The target is a DeoR-like helix-turn-helix domain-containing protein from Eubacteriales. Its binding site is mostly helical, with a short stretch of loop, and mixes hydrophobic side chains with positively charged ones.

Target sequence: MQEEKAIPLNKEVAKETSNQKKLSDREQAIYNLICENKHLTVEQVMAEFDISRATVFKDYAKIKKITGAVYDKNESVWKI

The starting antibody Fv: VH: QVQLQQSGAELMKPGASVKISCKSTGYDEDDDFFEWIKQRPGHGLEWIGEIDPEFDFENYNEKFKGKATFTADTSSNTAYMQLSSLTFEDSAVYYCAREDEDDDFPAYDYWGQGTSVTVSS VL: DIVMTQSPSSLSASLGGRVTITCKASQDVKKELGWYQHRPGKGPRLLIHYSSRLDPGIPSRFSGGGSGRDYSFNISNLEPEDIATYYCLQAYNLLTFGGGTKLEIK

Predicted structure:
Amino acid sequence: MQEEKAIPLNKEVAKETSNQKKLSDREQAIYNLICENKHLTVEQVMAEFDISRATVFKDYAKIKKITGAVYDKNESVWKI
Amino acid sequence: QVQLQQSGAELMKPGASVKISCKSTGYDEDDDFFEWIKQRPGHGLEWIGEIDPEFDFENYNEKFKGKATFTADTSSNTAYMQLSSLTFEDSAVYYCAREDEDDDFPAYDYWGQGTSVTVSS
Amino acid sequence: DIVMTQSPSSLSASLGGRVTITCKASQDVKKELGWYQHRPGKGPRLLIHYSSRLDPGIPSRFSGGGSGRDYSFNISNLEPEDIATYYCLQAYNLLTFGGGTKLEIK
């Protein structure tokens, strides 16, 4: 594990979300954070998972493709 | 083979607007940003900003807000940058770039050939 | 915004020689730093990403390293095709180029 804080997804959360197929453990954890806080910022995700801004947006794109969740930049809020 | 093909050179007058295109081919997934970079003669590379066409999300270098506007057409995998209210300082070569589909770390392997914009009275 | 301070702004060196270029970030960029070559009339070319990883096809005489805020780039055994301007680029949060280093070979 090259990135120090690539914290594995909570196993209970990962088990629930493995039914959605294709989301990685990190992508699923980000989606769960989005569901808990619809004002989640990119910077908060970067810090939580110790990943670059570009990596966060790659994860966001996969989350959008699988779950339909999108960020409304005009209201600064996620729509699930 | 991934390729970024930019539109041709532009000779423009001060005060005009110009729109530069960057067409991406050979990309298996279209979930990466198109990056836009400016190179003025005698100056270094400057990041102008980026657009994620899949997410319809844009980030601008503060210096270029109001100067540059990004759009994209996902059906043709083409990104666009419009430069408005052109001045002589906008004379430059403009590049688009995208990272490799390998998601490990940002690596901008793919660059367009550049679009020369010359602003002359 | 993250500022990248690149040094030196220009270099002159001999064929077969060695040069070192540095970049200092205004904050920790977590090794999300690459080195790019820009020859006149060509588009920029990625040489090194993630501080020290050679991009495929790039000769091993190019090398990089560093972490945190402090990064370095080296070219050994200089060849005529190495005449170019070299840039660091941080890609941790948005993108910021260093000011560039123009390399001449005498």

All structures and binding outcomes here came from computational predictions, and none was measured. HC and LC mark the binder's heavy and light chains, each numbered sequentially.

At the start, HC F33, F55 and F57 gathered around target F57, while HC D32 and E99 formed salt bridges with target K58. LC Y92 lay against target M46, I51 and S52.

## Design 1: HC F55L

With HC F55L, predicted binding to the target got better. In CDR-H2, the phenylalanine had rested against target F57, Y60 and K64. Leucine kept the first two and traded K64 for A61, while the binder shifted and HC P106 reached target S52. The smaller side chain may have let the loop settle more comfortably against the helix. This mutation was carried forward.

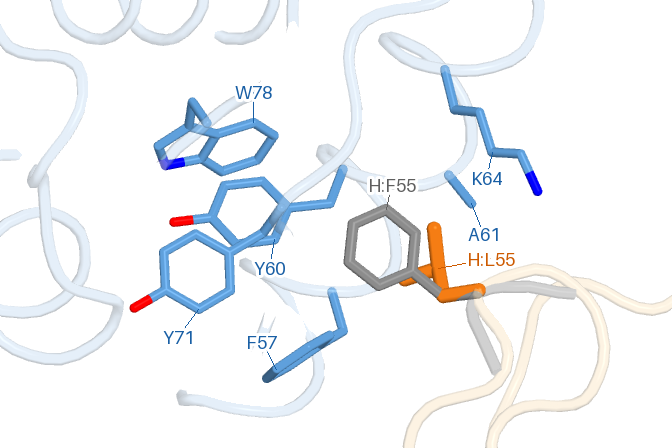
HC F55L, with the old side chain in gray, the new one in orange, and target residues including F57, Y60, A61 and K64 in blue. The close-ups each come from a single predicted structure, whose polar contacts are dashed; the text counts only contacts that most of the models share.

## Design 2: HC F33L

The model said HC F33L weakened the interface. Leucine at this CDR-H1 position still met target F57 and added A54, and HC E50 gained a salt bridge to target R53. However, HC E54 lost contact with target K65, as did HC F57 with target K73. A flat aromatic ring may support this region better, and the phenylalanine stayed.

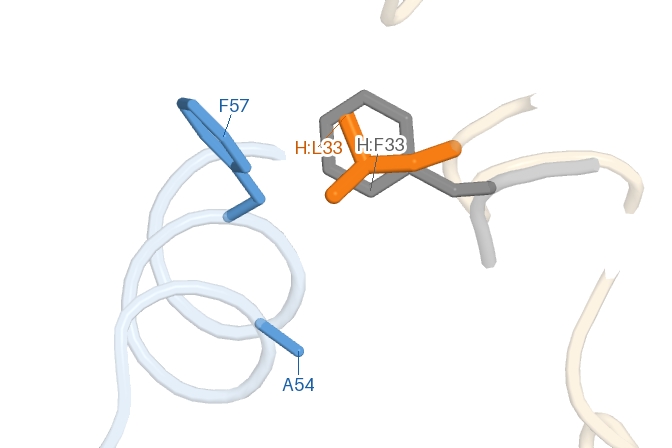
HC F33L beside target A54 and F57.

## Design 3: LC Y92S

The modeled complex suggested that LC Y92S loosened binding compared with the best design so far. This CDR-L3 tyrosine had covered target M46 and S52 and made a backbone-to-backbone hydrogen bond with R53. Serine held no lasting contact. The binder moved, and heavy-chain contacts with target F57, K64 and K65 disappeared too, suggesting that a large side chain here steadies the whole interface. The mutation was dropped.

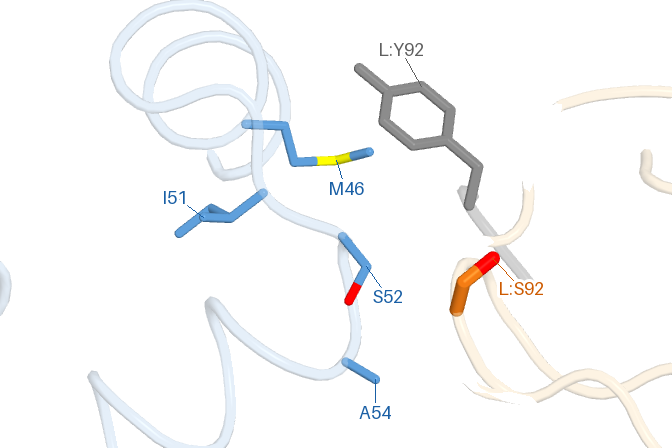
LC Y92S with target M46, I51, S52 and A54.

## Design 4: HC D52F

For HC D52F, predicted affinity rose sharply. The CDR-H2 aspartate had only grazed target F57, whereas phenylalanine lay across F57, K58 and A61. The ring probably filled a poorly used hydrophobic space, lined in part by the lysine's carbon chain, where burying a charge would be costly.

Elsewhere, HC F33 reached target A54 and HC E50 paired with target R53, while HC E54 lost its packing against target K65 and HC N59 its hydrogen bond to target R53. The mutation joined HC F55L in the best design so far.

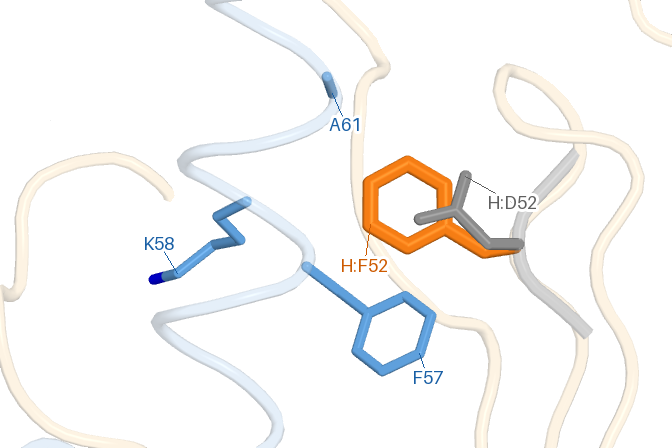
HC D52F with target F57, K58 and A61.

## Design 5: HC L55V+D56E

Once HC L55V+D56E was introduced, the binder was predicted to hold the target more loosely. Valine kept target Y60 and A61 but no longer reached F57. HC E56 made a backbone hydrogen bond to target K73, which the aspartate had only brushed. Nearby contacts rearranged, with HC F33 leaving target A54 and F57 for K58. Poorer coverage of target F57 is a plausible cause, though the two mutations were not separated. Neither was kept.

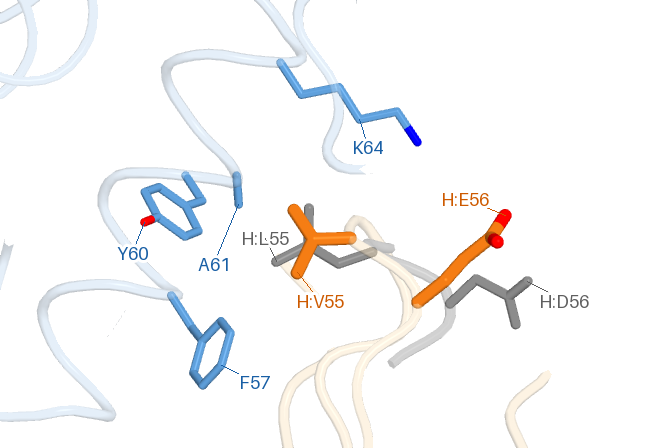
HC L55V+D56E with target F57, Y60, A61 and K64.

## Design 6: HC E50K

With HC E50K in place, the modeled binder underperformed the best design so far. The CDR-H2 glutamate had formed a salt bridge with target R53, while lysine merely skimmed A54. Placing a positive charge near arginine can be costly, but this design alone could not establish charge as the cause. Glutamate stayed.

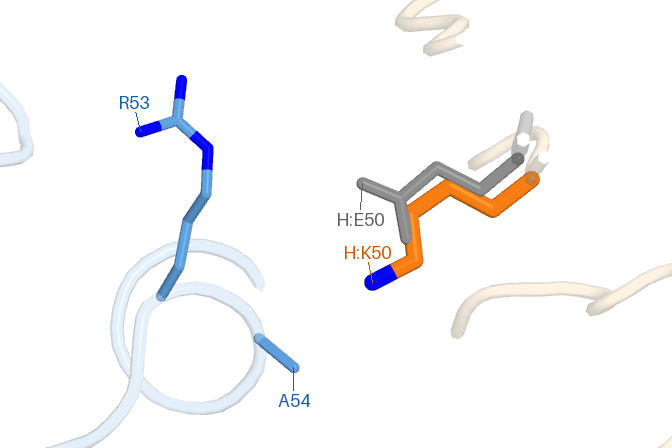
HC E50K near target R53 and A54.

## Design 7: HC E50R

When it came to HC E50R, predicted binding stayed about where it was. Arginine also gave up the salt bridge to target R53 and only skimmed A54, so neither the lost bridge nor the positive charge fully explains the lysine result. A new hydrogen bond from LC N93 to target R53 may have compensated. The mutation was not kept.

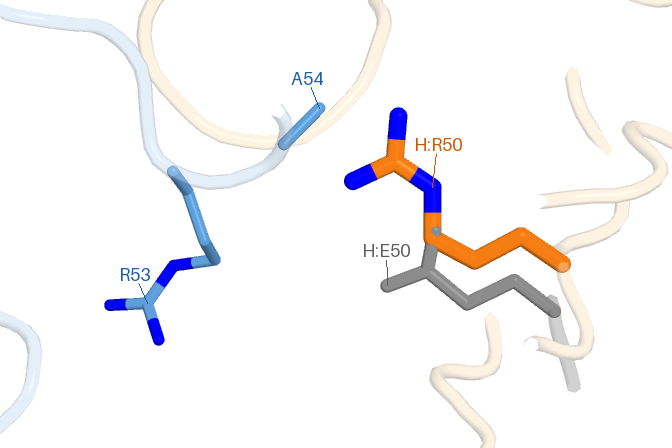
HC E50R near target R53 and A54.

## Design 8: HC E58D

According to the model, HC E58D left the interface about as strong as before. The shorter CDR-H2 residue turned a marginal contact with target K73 into a backbone hydrogen bond. That bond, outside the main site, apparently added little, and the design was set aside.

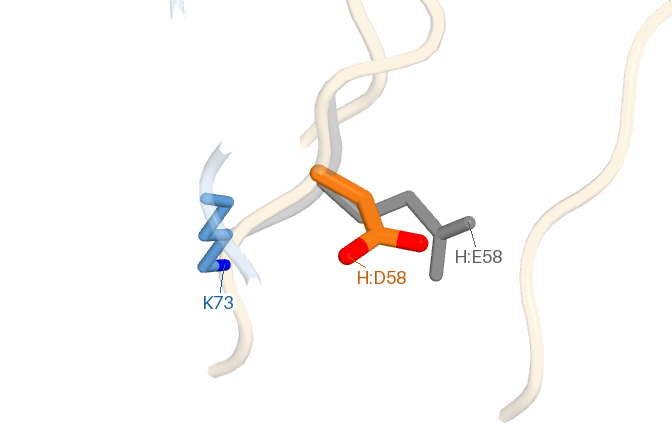
HC E58D beside target K73.

## Design 9: HC L55I

The modeled complex pointed to looser binding for HC L55I. Isoleucine touched target F57, Y60 and A61 just as leucine had, so those contacts do not explain the drop. At target R53, a hydrogen bond from HC N59 replaced the HC E50 salt bridge. Isoleucine and valine both branch next to the backbone, a shape that may fit poorly here. Leucine stayed.

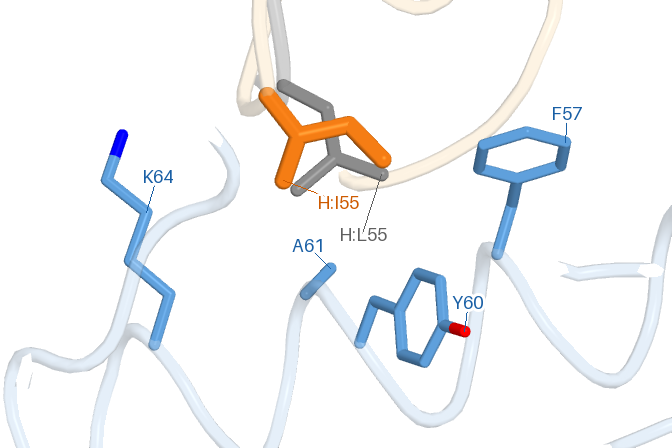
HC L55I with target F57, Y60, A61 and K64.

## Design 10: HC E50Q

For HC E50Q, computed affinity stayed roughly level with the best design so far. Glutamine, similar in size to glutamate but neutral, replaced the salt bridge to target R53 with a hydrogen bond. The negative charge again looked dispensable, but the mutation was not carried forward.

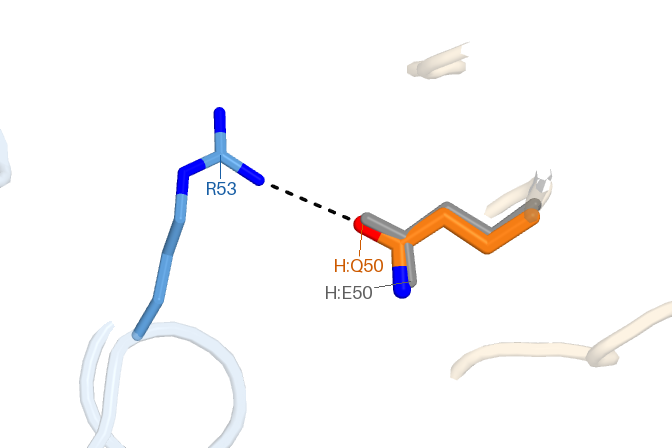
HC E50Q beside target R53.

## Design 11: HC F33I

Once it carried HC F33I, the binder was expected to bind more loosely. Phenylalanine had contacted target A54 and F57, but isoleucine kept only A54, and HC D32 stopped packing against target K58. Both aliphatic replacements had now fallen short, suggesting a preference for the broad aromatic ring, which was retained.

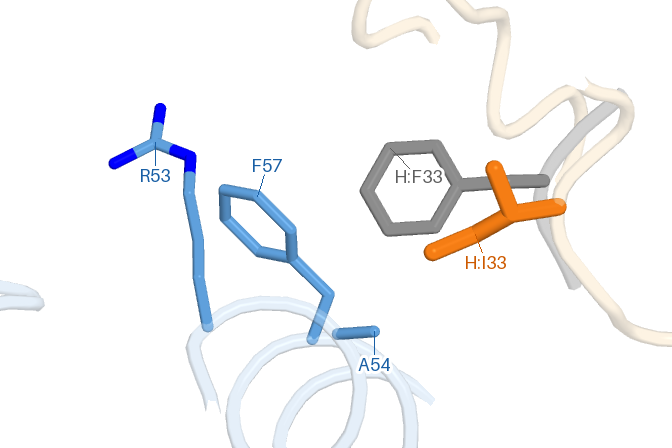
HC F33I with target R53, A54 and F57.

## Design 12: HC F57Y + LC Y92W

With HC F57Y + LC Y92W in place, the binder was predicted to outbind the best design so far. In CDR-H2, tyrosine stayed against target F57 and hydrogen-bonded to target R53, where phenylalanine had simply packed. In CDR-L3, tryptophan preserved the contacts with target M46, I51 and S52 and the backbone bond to R53, and extended to D50.

HC D31 and E54 also settled against target K65, while HC E99 and P106 lost their packing against target K58 and S52, respectively. The added hydroxyl, the larger ring or both could account for the gain. The two mutations were carried forward together.

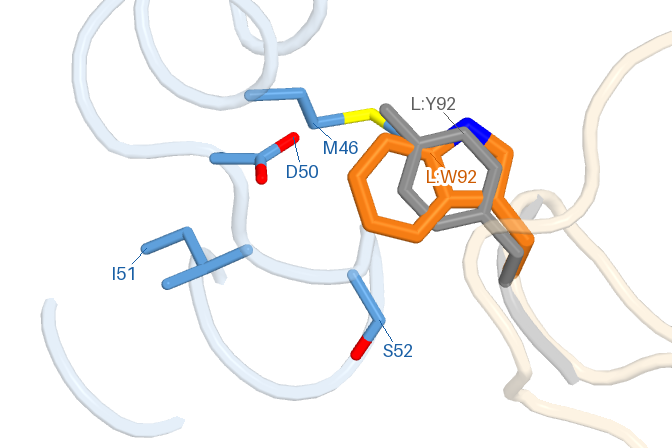
LC Y92W with target M46, D50, I51 and S52.

## Design 13: HC P106A

As for HC P106A, predicted binding hardly moved. By now this CDR-H3 proline only grazed target K58, and alanine made no stable contact, although HC D104 gained a backbone hydrogen bond to target T55. The position seemed to contribute little directly, and proline stayed.

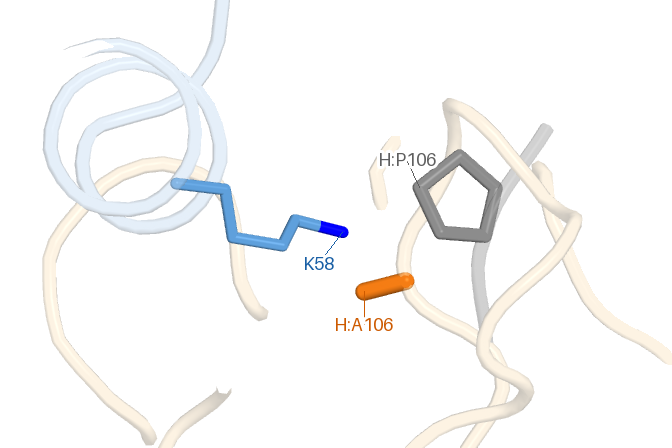
HC P106A near target K58.

## Design 14: HC E50Q revisited

The model said HC E50Q, now on the updated design, left binding essentially intact. This time glutamine lost the salt bridge to target R53 without forming a steady replacement. HC D56 and E99 gained contacts with target K73 and K58, respectively, while HC D32 lost its salt bridge to target K58 and HC E54 its contact with target K65. The interface seemed able to absorb these exchanges. The mutation was not kept.

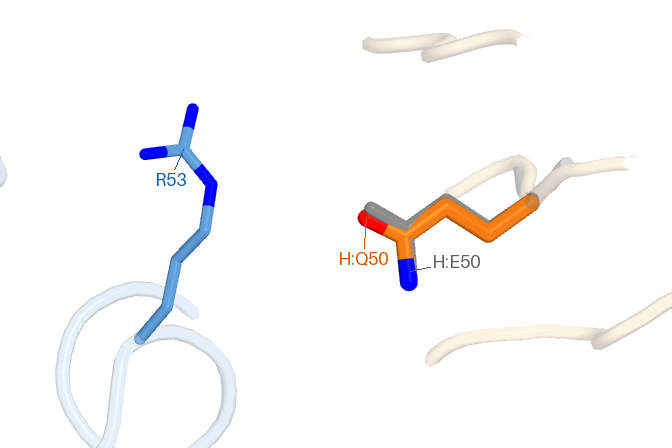
HC E50Q with target R53.

## Design 15: HC D31T+D56G

The modeled complex suggested little change in binding for HC D31T+D56G. HC D31, in CDR-H1, had touched target A61 and K65 and formed a salt bridge with the latter, whereas threonine only brushed K58. HC position 56 had no steady contact before or after. HC E54 also lost its salt bridge to target K64 and its contact with K65, so this charged edge appeared forgiving. Neither mutation was adopted.

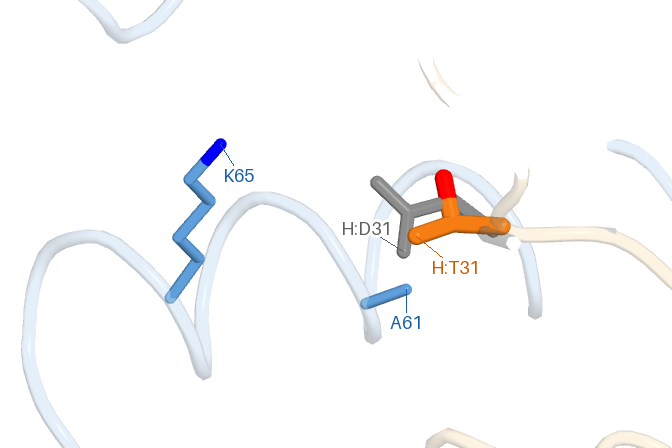
HC D31T near target A61 and K65.

## Design 16: HC N59H

For HC N59H, predicted affinity stayed about level. The CDR-H2 asparagine had made only glancing contact with target R53, and histidine found no lasting partner. There was apparently little to lose, and asparagine stayed.

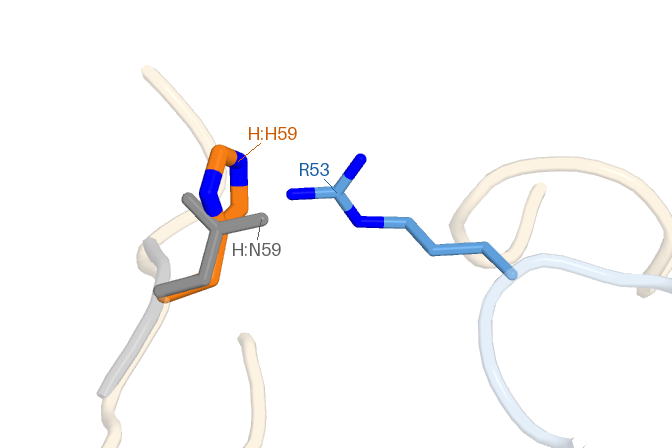
HC N59H near target R53.

## Design 17: HC D31L + LC L94K

Once given HC D31L + LC L94K, the binder was predicted to bind much as before. HC L31 still lay against target A61 and K65 but could not form the salt bridge. In CDR-L3, lysine scarcely reached target R53, where leucine had packed. HC E99 gained packing against target K58 as HC D32 lost its bridge there, and LC N93 left target M46. These changes may have been minor or may have offset each other. Neither mutation was kept.

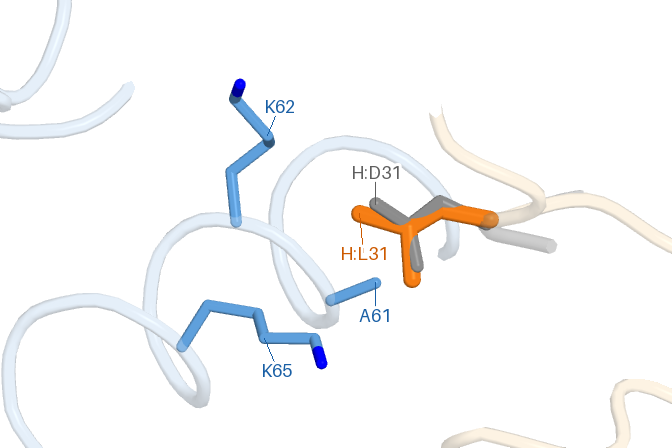
HC D31L with target A61, K62 and K65.

## The best design and what it teaches

Design 12 was the best overall, with far stronger predicted binding than the start and a confidently modeled interface. It carried HC D52F+F55L+F57Y and LC Y92W.

Its sequence: VH: QVQLQQSGAELMKPGASVKISCKSTGYDEDDDFFEWIKQRPGHGLEWIGEIFPELDYENYNEKFKGKATFTADTSSNTAYMQLSSLTFEDSAVYYCAREDEDDDFPAYDYWGQGTSVTVSS VL: DIVMTQSPSSLSASLGGRVTITCKASQDVKKELGWYQHRPGKGPRLLIHYSSRLDPGIPSRFSGGGSGRDYSFNISNLEPEDIATYYCLQAWNLLTFGGGTKLEIK

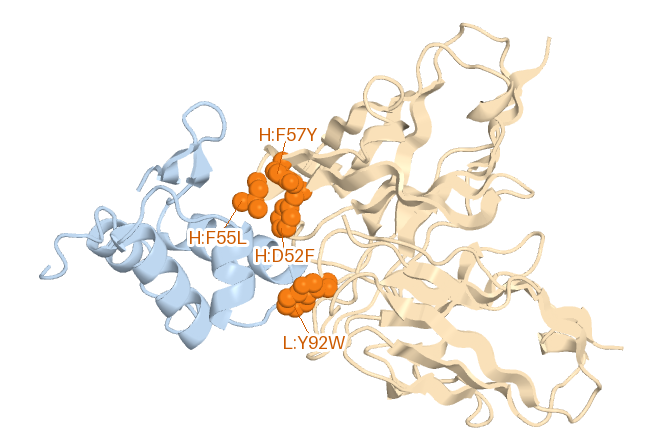
The final complex, with the target in pale blue, the binder in pale orange and the side chains that differ from the start as orange spheres.

Above all, the predictions favored well-shaped hydrophobic coverage around target F57 and A61. That meant phenylalanine at HC 52, the largest single gain, along with phenylalanine at HC 33 and leucine at HC 55. They also favored a large aromatic at LC 92, against target M46 and the D50 to S52 loop. Tryptophan there did best, though it was only tested together with tyrosine at HC 57, which bridged target R53 and F57.

Acidic binder residues faced target R53, K58, K64 and K65, but the salt bridges from HC 31 and HC 50 could be lost without a clear penalty. The predictions argued against leucine or isoleucine at HC 33, lysine at HC 50, aspartate at HC 52, branching next to the backbone at HC 55, and a small residue such as serine at LC 92.